Side-chain replacements in a minibinder against thiamine diphosphokinase

The target is thiamine diphosphokinase from a Marinimicrobia bacterium.

Target sequence: MTEQAFNLSQPIIIFGNGEAPNHPIALKVLKKASTIISLDGGSDKLISMGYSPDYIVGDMDSLNYDQIKYKTQVILMKDQSKNDLEKAMDWLVCNKINKLELVGCSAARDDHHFANLFIMEKFSNFINMKMVTNWSVFYCLDGLKTFKSVPGQTVSIITKNNDVKITTEGLKYSLKNESFNSPSQGISNVALASSFSLDVSKPVWVIVNHI

Starting binder sequence: SEELEELLIELARKLLGLDSDDYTFEVEEVDFDDPDAALFRVYGYDSDGNLVGKAILLVPDPNGTEIWMRRADPDGDDDEEIEEDFRQAYRRYR

Folding the sequences together gives this model.
């Protein structure tokens, strides 16, 4: 028996209207996707890169119809208080999706990049996700996680919250159930081996730069 | 209903790329078992009366805040397959 309503086979990506991926790591994420969800304004870039979206989510403001395949589904949502990424996240939660990657959702416009990080944080308790940019991978972490790394890789831990307890393993500048005294204290830490671990008592941003 | 029909035609124009005033449209409501949702076929015709575009649209809620839509082949028979896919998606989404 096949669940065919919305065909949402993993790996699932959202392709946005930010800077098109050009780093090999970001390109690999796009190439490996089984399901590509394009935000309304991102479809032209995606198609020009040789990919076809399975779904387009938005309000239909920016579509180029000539390139879209007959099998592409369009999910129109009229909520004027939400951008297309937030609409796509709502839709995915309704479809019981709990894992996805964001590509093309960063840079280009600083205000959109910044807003998208808040949207990731909003949904982080429902969806295991990461944003893959041309420079780094962004995670919103709460609790314990082990990350793959390369020795010398830059890892930044960012929070404005000075009562978060942070424990690190495998980073040059270690913390043992300690808090930051300033928001810049966690920037540009360094992985020492092929993995590192973080345990945090409240949500923080973890940014792992590409090699 | 006339307001909805105008919206469905507007969306079909965008979806099908048929934005000249020379195109005309017909909306057909397809039977749907749930009174809170509605399923439509929209047909686009050129100035000679030839069928040049077809779209399938589902309005899954009575407020019309969300619309699912897909192009269908104007010369083909894929509209029933698309409609069944939408019926199945609606049953699970609800």
């Amino acid at each position: 028996m096949t669940e065919q309503a919305f065909n949402l086979s993993q790996p699932i990506i959202i392709f946005g209207n930010g800077e098109a991926p050009n780093h090999p790591i970001a390109l690999k994420v796009l190439k490996k996707a089984s399901t590509i969800i394009s935000l309304d304004g991102g479809s032209d870039k995606l198609i020009s890169m040789g990919y076809s979206p399975d779904y387009i989510v938005g309000d239909m403001d920016s579509l180029n119809y000539d390139q879209i395949k007959y099998k592409t589904q369009v999910i129109l949502m009229k909520d004027q208080s939400k951008n297309d990424l937030e609409k796509a996240m709502d839709w995915l939660v309704c479809n019981k999706i709990n894992k996805l990657e964001l590509v093309g959702c960063s840079a280009a416009r600083d205000d959109h990049h910044f807003a998208n990080l808040f949207i990731m944080e909003k949904f982080s308790n429902f969806i295991n996700m990461k944003m893959v940019t041309n420079w780094s991978v962004f995670y919103c972490l709460d609790g314990l996680k082990t990350f793959k790394s390369v020795p010398g890789q830059t890892v930044s831990i960012i929070t404005k919250n000075n009562d978060v307890k942070i424990t690190t393993e495998g980073l040059k500048y270690s913390l043992k159930n300690e808090s930051f005294n300033s928001p810049s204290q966690g920037i540009s830490n360094v992985a020492l081996a092929s993995s590192f671990s973080l345990d945090v008592s409240k949500p923080v941003w973890v940014i792992v730069n590409h090699i | 209903s006339e307001e909805l029909e105008e919206l469905l035609i507007e969306l079909a124009r965008k979806l099908l790329g048929l934005d000249s005033d020379d195109y005309t449209f017909e909306v057909e409501e397809v039977d749907f078992d749930d009174p809170d949702a509605a399923l439509f076929r929209v047909y686009g015709y050129d100035s000679d009366g030839n069928l040049v575009g077809k779209a399938i649209l589902l309005v899954p809620d009575p407020n019309g805040t969300e619309i699912w839509m897909r192009r269908a082949d104007p010369d083909g028979d894929d509209d029933e397959e698309i409609e069944e896919d939408f019926r199945q998606a609606y049953r699970r989404y609800r």

All structures and outcomes described here are computed predictions, and none is an experimental measurement.

(1) The D73Q/R92Q variant's predicted affinity stays about level with that of the starting design, which remains the current lead. In a binder loop, Q73 packs against target Y70 and forms a backbone hydrogen bond with it, where the aspartate only grazes it. In the binder's second helix, Q92 keeps the arginine's contact with target A5 but gives up target E3. The gain and the loss may offset each other.

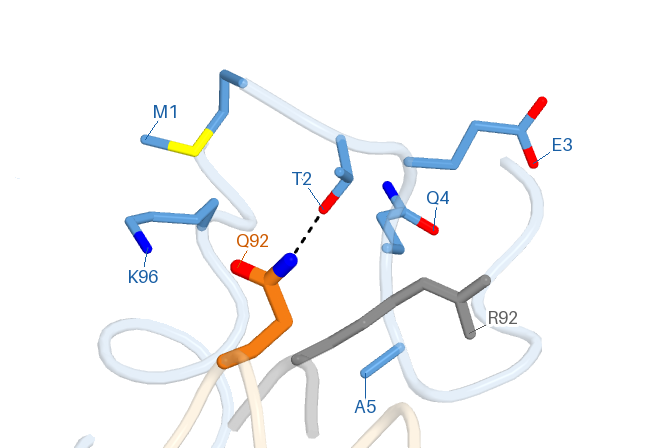
R92Q near target E3, Q4 and A5, with the old side chain in gray, the new one in orange and target residues in blue. Only one of the repeated predictions is pictured each time, with dashes for its possible hydrogen bonds; the text follows the consensus of the predictions, so the two can differ.

(2) Following K14N/T65P, the target is expected to be bound worse than by the current lead. In the binder's first helix, the shorter N14 loses most of the lysine's packing against target Y65, while loop residue P65 preserves the backbone hydrogen bond to target K78. Binder A89 and Y93 also lose contact with target A5 and C94, respectively. Neither replacement can be blamed alone, and both are dropped.

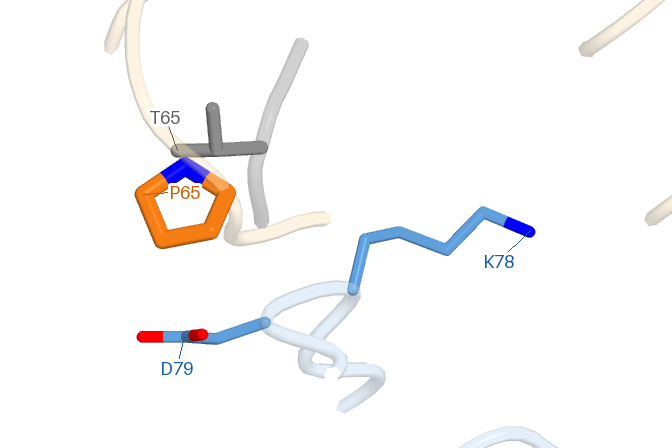
T65P beside target K78 and D79.

(3) In the K14R/I67V variant, predicted recognition of the target is poorer than in the current lead. Binder R14 only brushes target D59, M60, D61 and Y65. On the binder's fourth strand, V67 retains the backbone hydrogen bond to target L76 and adds packing there. Weakened contact with target Y65 recurs from the previous trial and may contribute, although neither trial isolates it.

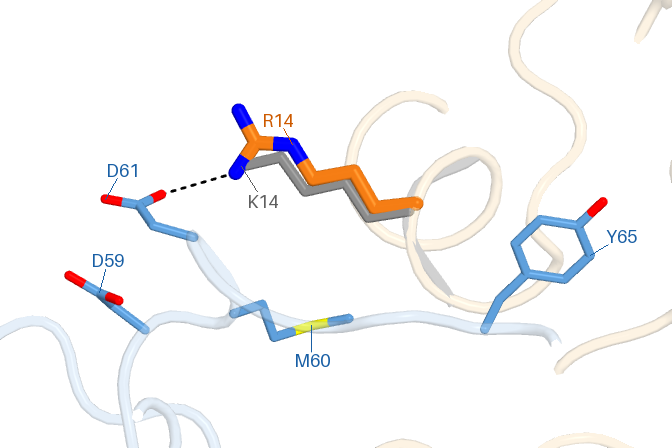
K14R with target D59, M60, D61 and Y65.

(4) The R71I variant is set against the current lead, and its modelled binding is essentially indistinguishable. On the fourth strand, the arginine hydrogen-bonds to the backbone of target Y65 and I68 and lies against target Y70. Isoleucine cannot make those bonds, but it packs against both I68 and Y70, while binder L11 gains contact with target M60 and binder Y93 with target W91. Nonpolar contact plausibly compensates for the lost bonds, and the lead is unchanged.

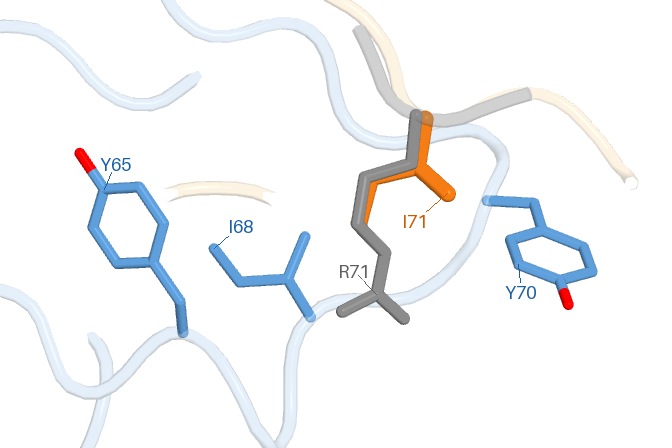
R71I with target Y65, I68 and Y70.

(5) R71K appears beneficial to predicted binding, and the variant becomes the current lead. Lysine keeps the hydrogen bonds to the backbone of target Y65 and I68 and the contact with target Y70, and adds packing against I68. Its slender chain and terminal amine seem to combine what isoleucine and arginine each offer: nonpolar contact and a donor for backbone carbonyls.

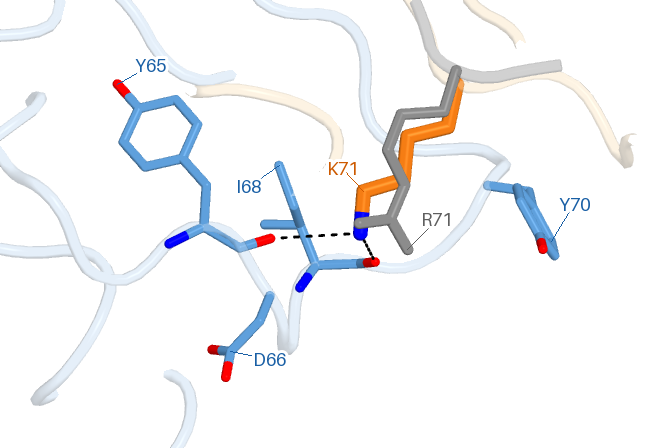
R71K with target Y65, D66, I68 and Y70.

(6) Versus the current lead, the G64W/A89Q variant is predicted to be by far the stronger binder, and both replacements are carried forward with R71K. In the second helix, Q89 retains the alanine's packing against target A5 and F6, and its amide reaches target Q73 to form a hydrogen bond. Binder loop position 64 hardly meets target K78 as either glycine or tryptophan. The new bond is the more visible explanation, but this trial cannot apportion the gain.

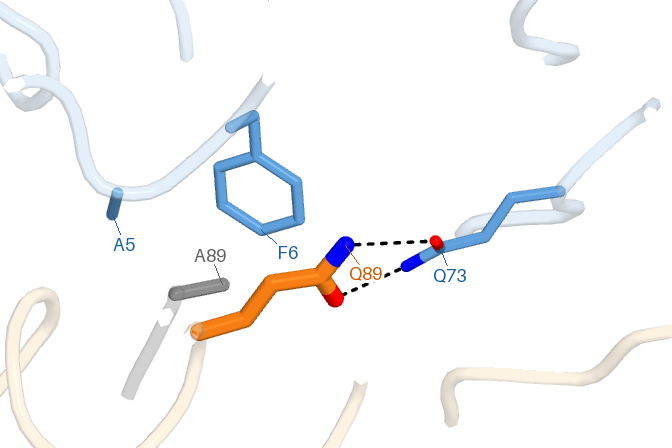
A89Q with target A5, F6 and Q73.

(7) The M69L/R70S variant's computed affinity sinks below that of the current lead. Both fourth-strand positions keep their hydrogen bonds, L69 to the backbone of target V74 and S70 to that of target Y70, and the leucine still rests against target V74 and L76. The small serine, however, loses the arginine's packing against target Q73, and binder W68 parts from target F6. This thinner packing may explain the decline.

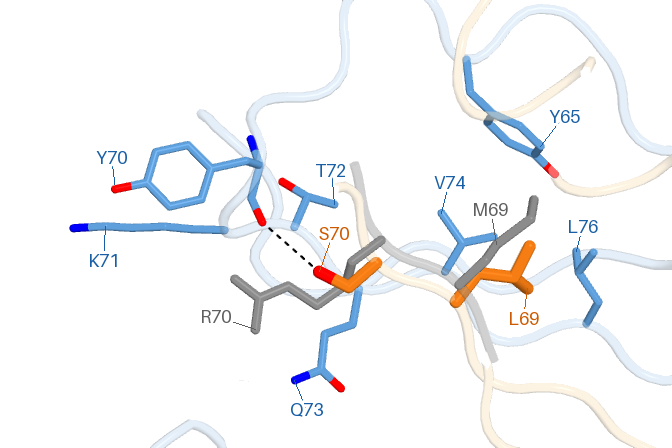
M69L/R70S with target residues including Y70, Q73, V74 and L76.

(8) Following L15R/F86T, the target is predicted to be bound less well than by the current lead. In the first helix, R15 exchanges the leucine's light contacts for hydrogen bonds to the backbone of target K69 and T72. In the second, T86 lacks the ring that lies against target Q73. Binder M69 also loses its packing against target L76, and binder R70 and K71 lose their bonds to the backbone of target Y70 and D66, respectively. Either replacement could be costly.

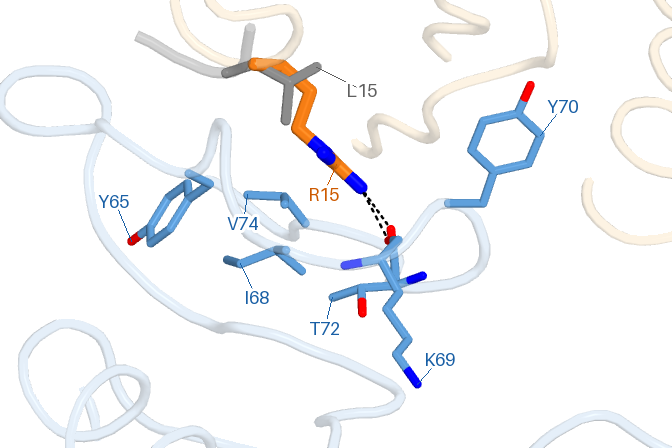
L15R with target residues including I68, K69 and T72.

(9) In the K71P variant, modelled recognition of the target is far poorer than in the current lead. Proline still packs against target I68 and Y70 but forfeits the lysine's hydrogen bonds, which in this lead go to the backbone of target D66 and I68. Since isoleucine matches arginine without such bonds, their loss is probably only part of the cause. Proline also lacks a backbone NH and may distort the strand.

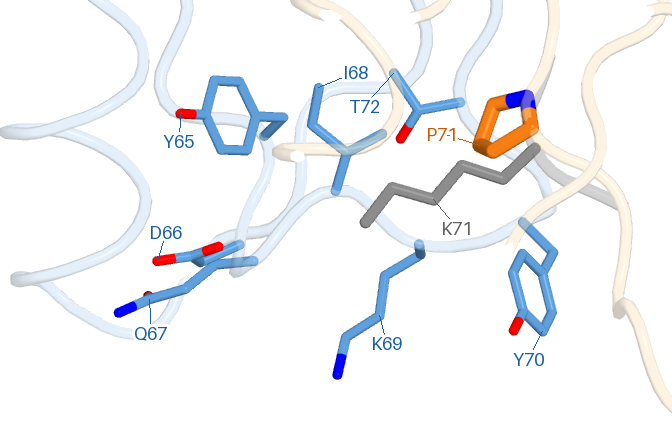
K71P beside target Y65 through Y70 and T72.

(10) The L16V variant is set against the current lead, and its predicted binding proves about the same. Leucine and valine at this first-helix position both make only glancing contact with target D66, so the interface presumably has little to gain or lose. The lead keeps its leucine.

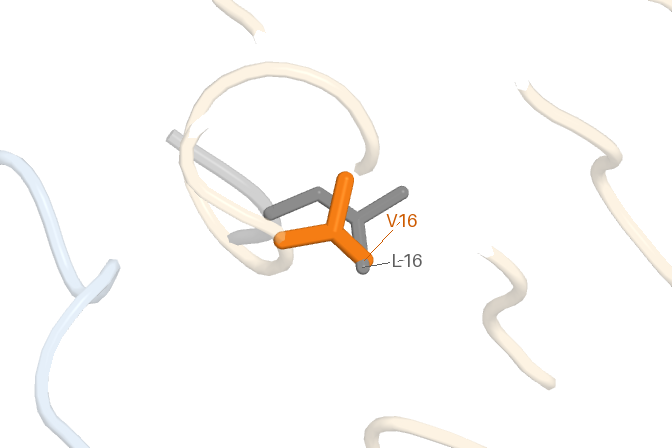
L16V, with no target residue near enough to be drawn.

(11) L15Y/Y93W appears detrimental to predicted binding relative to the current lead. Binder Y15 packs against target M60, I68 and V74 and bonds to the backbone of target T72, and binder K14 gains a salt bridge with target D61. Yet binder M69, R70 and K71 suffer the same losses as in trial 8. In the second helix, W93 gives up the tyrosine's packing against target F6 and W91 and merely skims target A5 and F6. The new contacts seem not to repay those displaced.

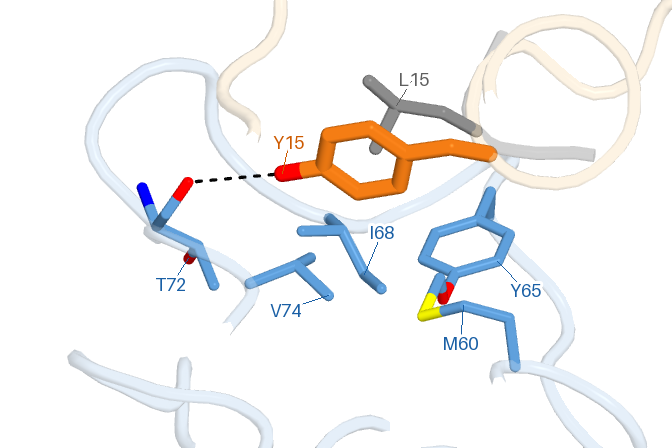
L15Y with target M60, Y65, I68, T72 and V74.

(12) Versus the current lead, the Q89V variant is expected to be the weaker binder. Valine maintains the packing against target A5 and F6 but has no polar group to bond with target Q73. This single replacement supports the inference that the glutamine's hydrogen bond contributes to the gain in trial 6, though it leaves the role of binder W64 open.

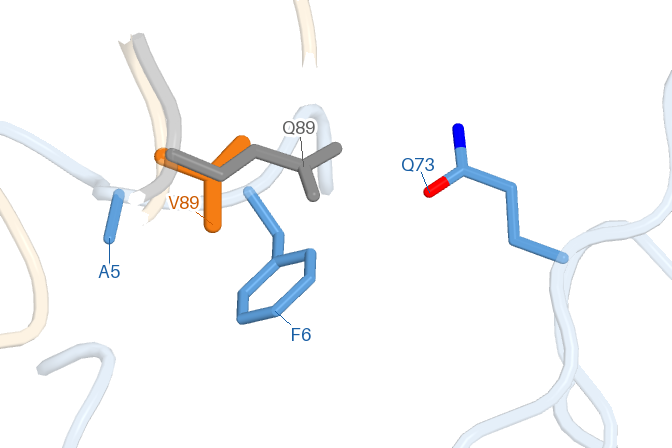
Q89V with target A5, F6 and Q73.

(13) The K71E variant's predicted affinity falls below that of the current lead. Glutamate keeps contact with target Y70 but loses the packing against target I68 and the bonds to the backbone of target D66 and I68. Neighbouring binder R70 also loses its bond to target Y70. A carboxylate cannot donate hydrogen bonds to carbonyls and offers less nonpolar surface than lysine, which probably makes it a poor match for this target loop.

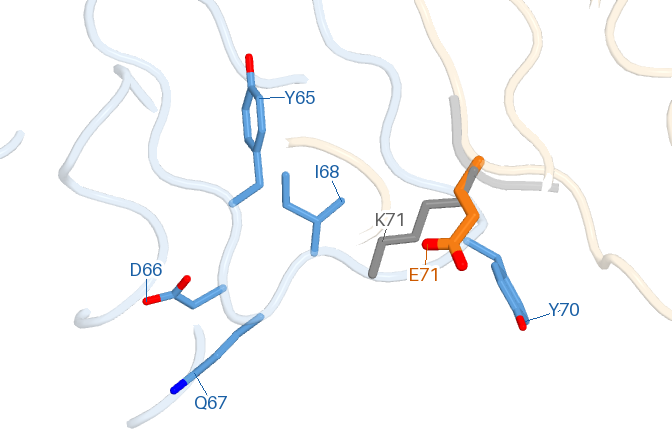
K71E with target Y65, D66, Q67, I68 and Y70.

(14) Following P74V, the target is expected to be bound about as well as by the current lead, which is retained. The binder's loop proline only grazes target Y70, and valine makes no lasting target contact, although binder Y93 gains one with target C94. The position seems peripheral to the interface.

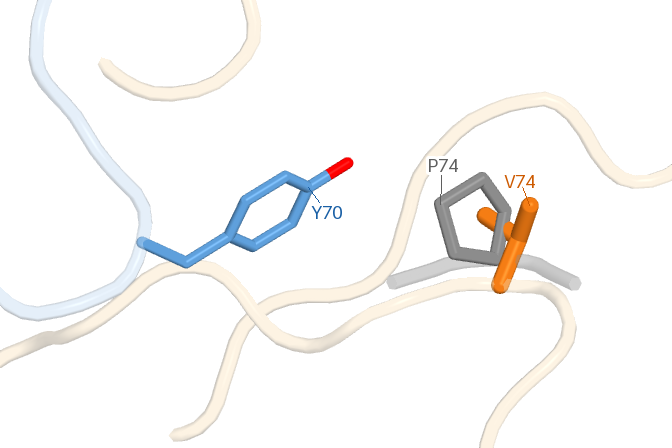
P74V near target Y70.

(15) In the L15R variant, computed recognition of the target is poorer than in the current lead. The arginine bonds to the backbone of target I68 and K69, but binder M69 loses its packing against target L76, and binder R70 and K71 lose their bonds to target Y70 and I68, respectively. L15R is thus unfavorable even without F86T. Similar losses accompany tyrosine here, suggesting that a larger side chain at position 15 unsettles the fourth strand's contacts.

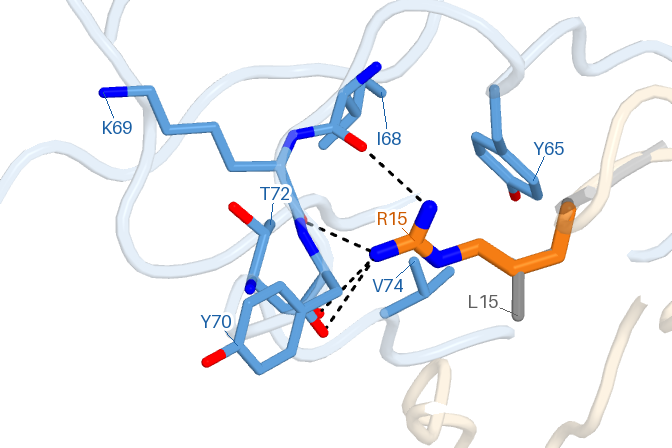
L15R with target residues including I68, K69 and Y70.

The best design overall is G64W/R71K/A89Q, from trial 6. It is predicted to bind far better than the starting design, and its interface is modelled with confidence.

Final binder sequence: SEELEELLIELARKLLGLDSDDYTFEVEEVDFDDPDAALFRVYGYDSDGNLVGKAILLVPDPNWTEIWMRKADPDGDDDEEIEEDFRQQYRRYR

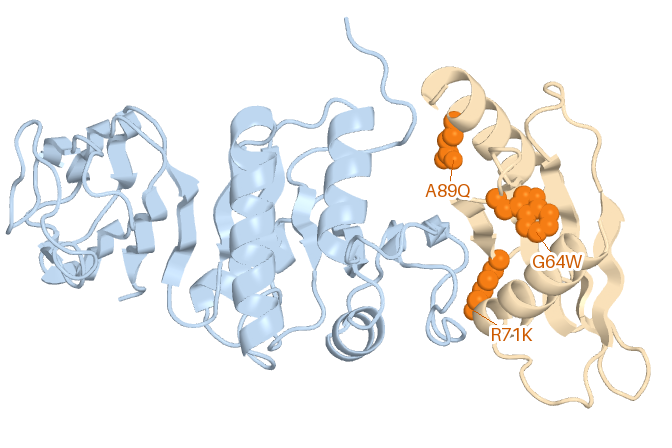
The whole final complex, with the target in pale blue, the binder in pale orange and side chains that differ from the start as orange spheres.

The predictions favor a binder that pairs its backbone with the target's, joining binder T65, I67 and M69 to target K78, L76 and V74, respectively. Substantial side chains surround this pairing: binder L11 and M69 cover target L76, binder E66 meets target M77, binder W68 lies against target F6 and I75, and binder R70 and F86 rest on target Q73. Binder R92 and Y93 extend the surface to target A5, F6 and W91.

The clearest preferences are for side chains that both pack and hydrogen-bond: lysine at binder position 71, facing the target loop around I68, and glutamine at 89, reaching target Q73. Binder W64 belongs to the best design, but its own contribution is unknown, and binder positions 16 and 74 tolerate valine without benefit. The predictions disfavor glutamate and especially proline at 71, valine in place of glutamine at 89, and arginine at 15. Less certainly, because the evidence comes from paired replacements, they favor keeping binder K14, R70, F86 and Y93 and avoiding tyrosine at 15.